# Substitutions in a minibinder against a Pseudomonadota heme-binding protein

The starting design is a 93-residue minibinder that sets a sheet and its neighbouring loops against a heme-binding protein from Pseudomonadota.

Target sequence: MRDTKVLTLNDVKKIAAAAEQEALKNNWAVTIAICDAGGHALWMQRMDGAPMMSATVAPEKARTCVLSGGKPSKVFEDMVNNGRFAALSMPITPLEGGEPILVDGLVIGAVGVSGVKAPEDAQIARAGIAAL

Starting binder sequence: SSRNYKAKVYKASELDDVFKNDPDPFDFKYEAILYDPSGRVVAAMVVNPDNRYQIAIFDEEGKLDALISRRPAGPLTKAEVDRIIRAAYDGYQ

The binder's strands cover target Val80, Phe85, Leu88, Ser89 and Pro94, while one of its loops reaches target Arg84, Ala86, Ala87 and Met90. All structures and effects described here are computed, not measured. Each design makes substitutions in the parent, meaning the best binder so far.

1. Ile33Phe and Ala56Leu change strand residues that rest on target Phe85 and Leu88, respectively. The model suggests that the pair leaves affinity far lower than the parent's. No reliable pose emerges. The larger side chains may crowd the interface, but their effects cannot be separated.

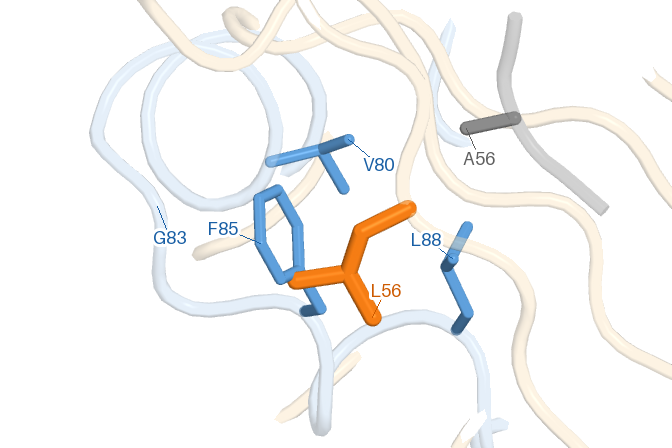
Ala56Leu, laid onto the parent's pose near target Val80, Phe85 and Leu88, with the old side chain gray, the new one orange and target residues blue. Here and below, any dashes link polar atoms that lie close in one sampled model; the discussion ignores those that don't recur across predictions.

2. Phe58Trp alters a strand residue lying against target Val80 and Phe85, and Gly62Asn a loop residue that grazes target Asn81. Relative to the parent, predicted binding is about unchanged. Trp58 keeps the packing and hydrogen-bonds to Asn81, binder Glu31 meets Phe85, and Asn62 makes no stable contact. Binder Leu64 loses its backbone hydrogen bond to Asn81, so gains and losses may cancel.

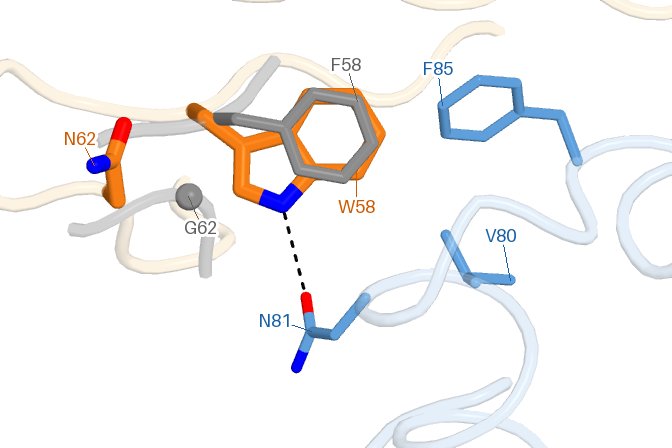
Phe58Trp and Gly62Asn beside target Val80, Asn81 and Phe85.

3. Phe26Asn replaces a loop ring covering target Ala86, Ala87 and Met90, while Leu64Tyr changes the loop residue whose backbone bonds to target Asn81. Should the binder carry both, its affinity is expected to fall steeply. The complex cannot be modelled with confidence. Lost nonpolar packing at 26 or excess bulk at 64 could be responsible.

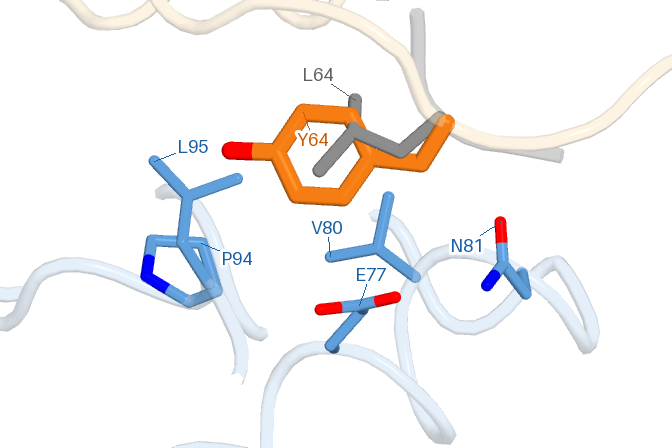
Leu64Tyr beside target Val80, Asn81 and Leu95.

4. Asp24Glu lengthens a loop residue salt-bridged to target Arg84, and Glu31Phe replaces a strand residue at the fringe of target Phe85 and Ala86. Judged against the parent, they confer little change in predicted binding. Phe31 packs against Phe85 and binder Pro23 against Arg84, but Glu24 gives up the salt bridge. Binder Phe26 and Phe28 also lose target Ala87 and Ala86, respectively, perhaps offsetting the gains.

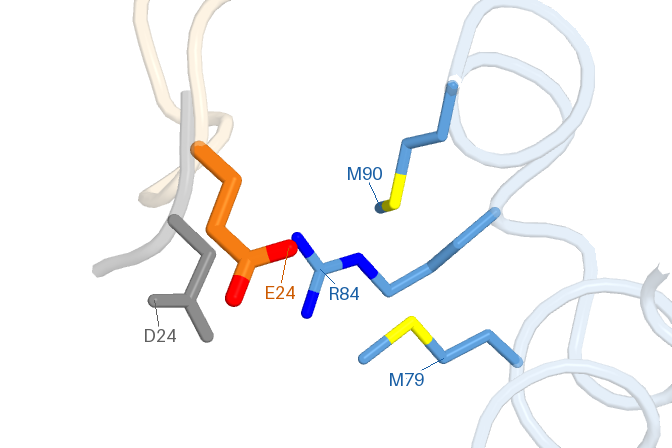
Asp24Glu near target Met79, Arg84 and Met90.

5. Ala56Phe puts a ring in place of the strand methyl group that touches target Leu88. The model suggests that this leaves affinity much lower, and it finds no dependable pose. Together with design 1, this implies that there is little room between position 56 and the target.

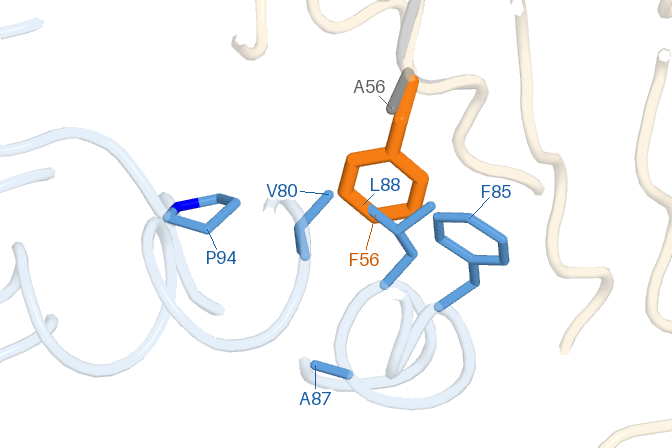
Ala56Phe, laid onto the parent's pose among target Val80, Phe85, Leu88 and Pro94.

6. Asp24Tyr replaces a salt-bridge partner of target Arg84, and Leu64Ile reshapes the residue whose backbone bonds to target Asn81. Relative to the parent, predicted binding improves greatly, and this design becomes the parent. Tyr24 only brushes Arg84, Ile64 keeps the bond and adds packing against target Val80 and Leu95, and binder Glu31 meets target Phe85. Isoleucine's branching may suit that nonpolar patch, though neither substitution is tested alone.

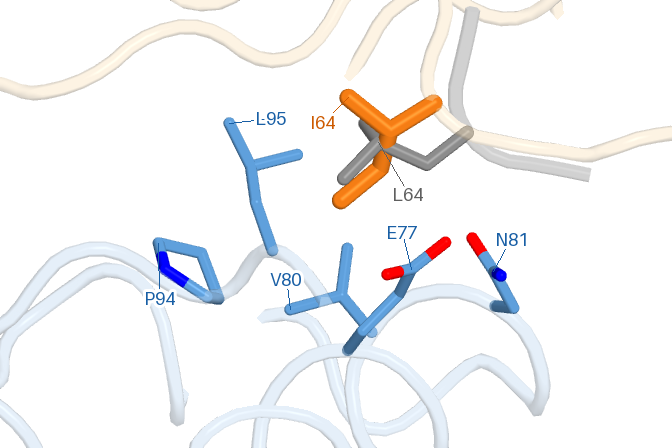
Leu64Ile beside target Val80, Asn81 and Leu95.

7. Ala44Gly removes a strand methyl group that contacts target Phe85. Should the binder carry it, affinity is predicted to drop sharply. No trustworthy pose is available, but glycine probably leaves a gap beside the target's ring and may also loosen the strand.

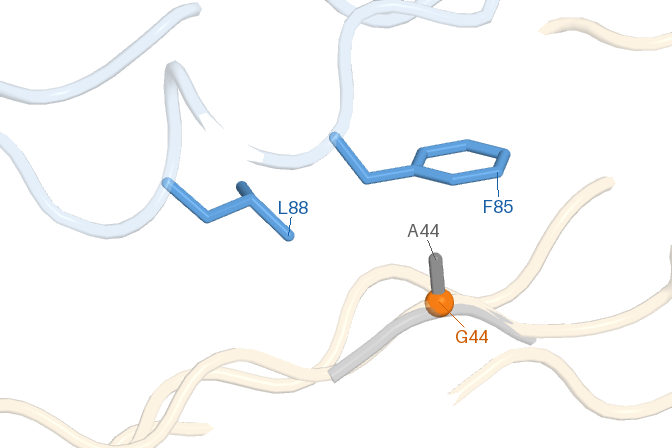
Ala44Gly near target Phe85 and Leu88.

8. Phe28Leu changes a loop contact with target Ala86, and Phe58Asp a strand contact with target Val80 and Phe85. Judged against the parent, the pair confers greatly diminished binding in the model, with no credible placement of the binder. Burying a charge against nonpolar residues is a plausible cause, although losing the ring at 28 may contribute.

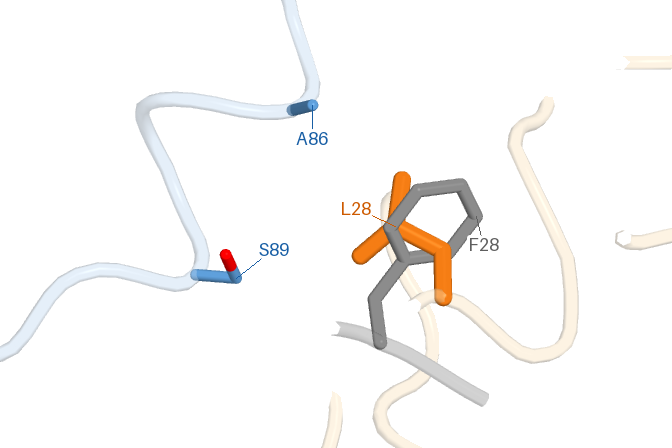
Phe28Leu near target Ala86 and Ser89.

9. Phe19Tyr adds a hydroxyl to a ring in the binder's first helix that leans on target Ala86. The model suggests that this leaves affinity higher, and the design becomes the parent. Tyr19 retains the packing and hydrogen-bonds to the backbone of Ala86. The gain probably comes from adding a polar contact without sacrificing a nonpolar one.

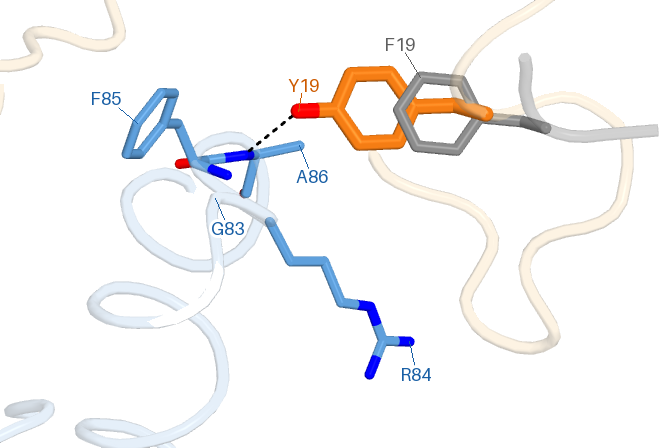
Phe19Tyr beside target Arg84, Phe85 and Ala86.

10. Lys11Glu, in the binder's first strand, and Gly91Ala, in its second helix, change residues with no lasting target contact. Relative to the parent, modelled binding stays about the same. Neither new residue engages the target, which likely explains why even a charge reversal is tolerated.

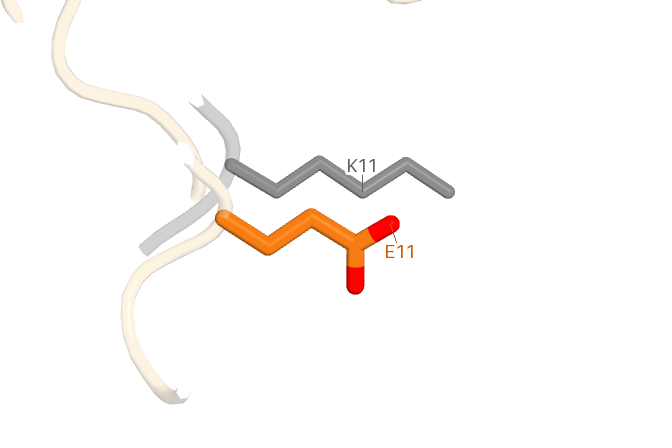
Lys11Glu, with no target residue close enough to be drawn.

11. Asn48Thr changes a strand residue that touches target Ser89 and hydrogen-bonds to its backbone. Should the binder carry it, affinity is expected to hold roughly steady, so the parent stays. Thr48 keeps the packing without the bond, and binder Tyr24 picks up target Met79. The bond seems to be either minor or compensated.

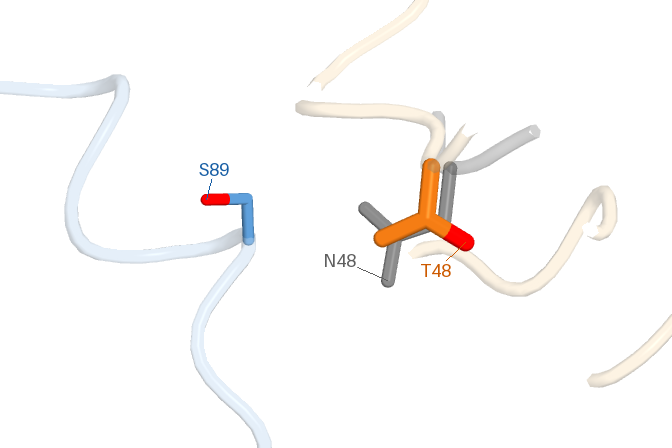
Asn48Thr beside target Ser89.

12. Phe26Leu shrinks a loop residue that now contacts target Arg84, Ala86, Ala87 and Met90. Ile64Gln accompanies it, replacing a side chain against target Glu77, Val80 and Leu95. Judged against the parent, they confer far weaker predicted binding. Leu26 retains only Ala86 and Met90. Gln64 adds hydrogen bonds to target Asn81 and the Pro94 backbone but packs only against Val80. Binder Lys63 leaves Asn81, while binder Tyr24 gains target Met79. The new contacts apparently cannot repay the lost packing, though the cost cannot be assigned to either site.

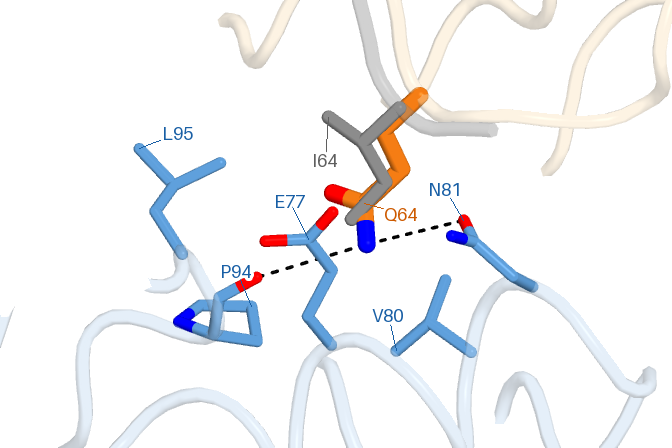
Ile64Gln among target Val80, Asn81, Pro94 and Leu95.

13. Glu31Tyr enlarges a strand residue on target Phe85, and Val46Trp another on target Leu88 and Ser89. The model suggests that they leave affinity far lower, and the pose is uncertain. Tryptophan may be too large for its site. Since design 4 tolerates a ring at 31, position 46 is the likelier cause, but this is unproven.

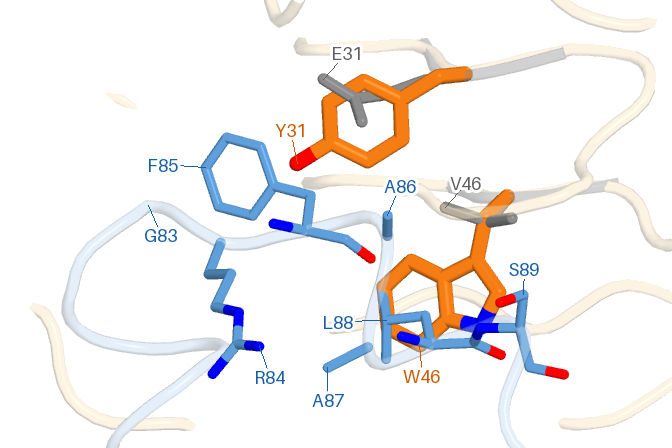
Val46Trp and Glu31Tyr, laid onto the parent's pose near target Phe85, Ala86, Leu88 and Ser89.

14. Phe28Lys exchanges the loop ring on target Ala86 for a flexible, charged chain. Relative to the parent, predicted binding deteriorates. Lys28 still touches Ala86 and binder Tyr24 gains target Met79, so the contacts alone do not explain the decline. A ring may cover Ala86 or support the loop better.

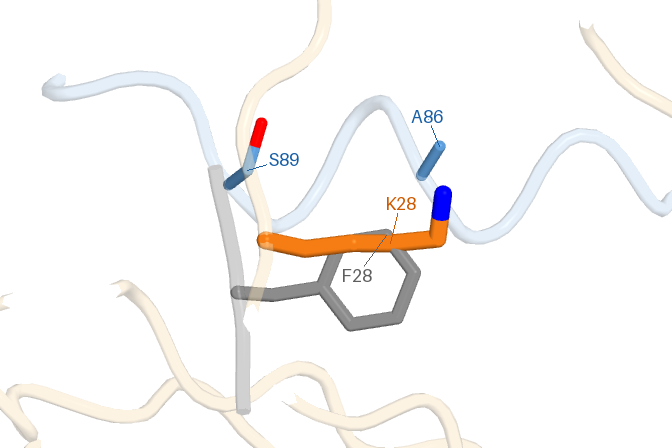
Phe28Lys near target Ala86 and Ser89.

15. Asp22Ser replaces a loop residue salt-bridged to target Arg84, and Asn48Met the strand residue bonded to the backbone of target Ser89. With both, the binder's affinity is expected to hold about steady. Ser22 scarcely reaches Arg84, and Met48 touches Ser89 without the bond. New packing may compensate, with binder Tyr19 on Arg84 and binder Tyr24 on target Lys71 and Phe76.

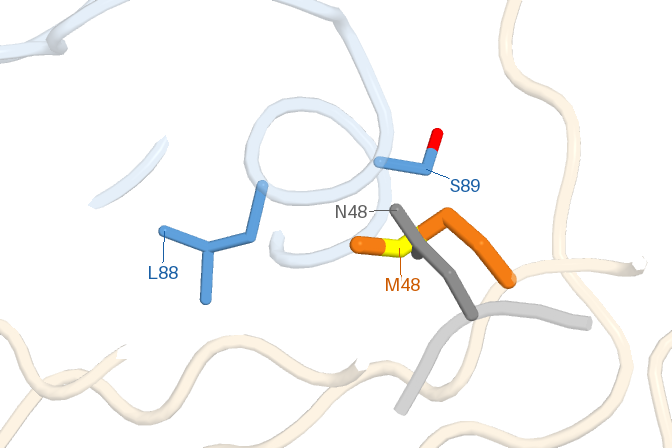
Asn48Met beside target Leu88 and Ser89.

16. Ala44Val enlarges the strand residue on target Phe85, and Asn48Thr again replaces the hydrogen-bond partner of target Ser89. Judged against the parent, the pair confers improved predicted binding and is kept. Val44 lies against Phe85 and Thr48 against Ser89. The backbone of binder Asp27 now bonds to Ser89, and binder Gln54 to the backbone of target Ile92, while binder Ala56 leaves target Leu88. Because Asn48Thr alone changes little in design 11, valine probably supplies the gain, perhaps by filling space beside Phe85.

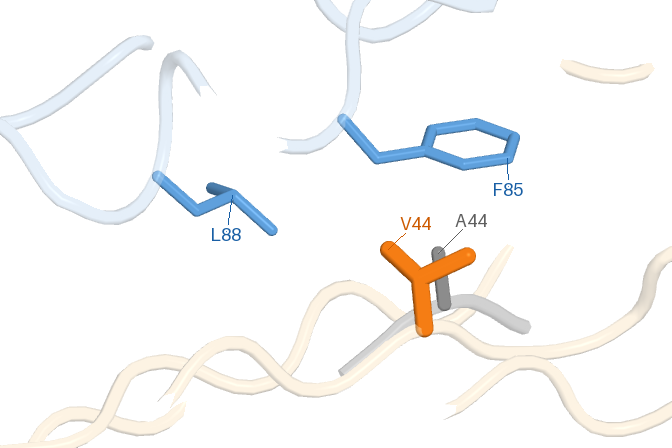
Ala44Val near target Phe85 and Leu88.

Design 16 is the best overall and is predicted to bind far better than the start, with a confidently modelled interface. It carries Phe19Tyr, Asp24Tyr, Ala44Val, Asn48Thr and Leu64Ile.

Final binder sequence: SSRNYKAKVYKASELDDVYKNDPYPFDFKYEAILYDPSGRVVAVMVVTPDNRYQIAIFDEEGKIDALISRRPAGPLTKAEVDRIIRAAYDGYQ

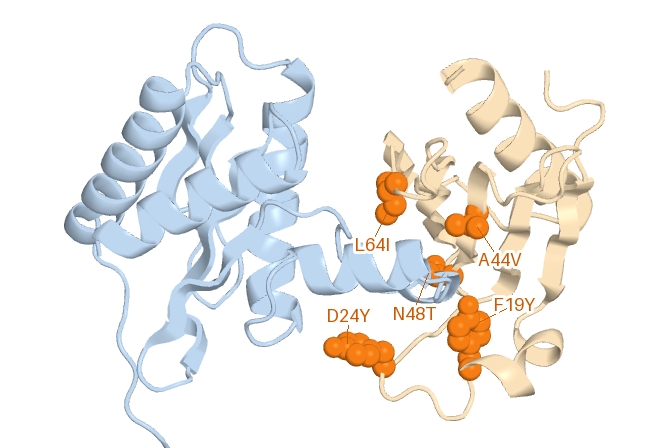
The final complex, with the target pale blue, the binder pale orange and side chains that differ from the start as orange spheres.

For this target, the predictions favor a closely fitted, mostly nonpolar sheet over its Val80, Phe85 and Leu88, supplied by binder Ile33, Val44, Val46 and Phe58. Size appears to matter: valine is preferred at 44, position 56 does best small, and 58 accepts phenylalanine or tryptophan.

In the binder's loops, they favor Phe26 and Phe28 around target Ala86, and Ile64 on target Val80 and Leu95. Ile64 is only tested alongside Tyr24, which finally rests on target Phe76, Met79 and Met90. Tyrosine is preferred at binder position 19, where it can bond to the target backbone, while positions 22 and 48 appear tolerant.

The predictions argue against glycine at binder position 44, a ring at 56 and lysine at 28. On the weaker evidence of paired substitutions, they also discourage extra bulk at 33 or 46, a charge at 58, loss of the ring at 26, and tyrosine or glutamine at 64.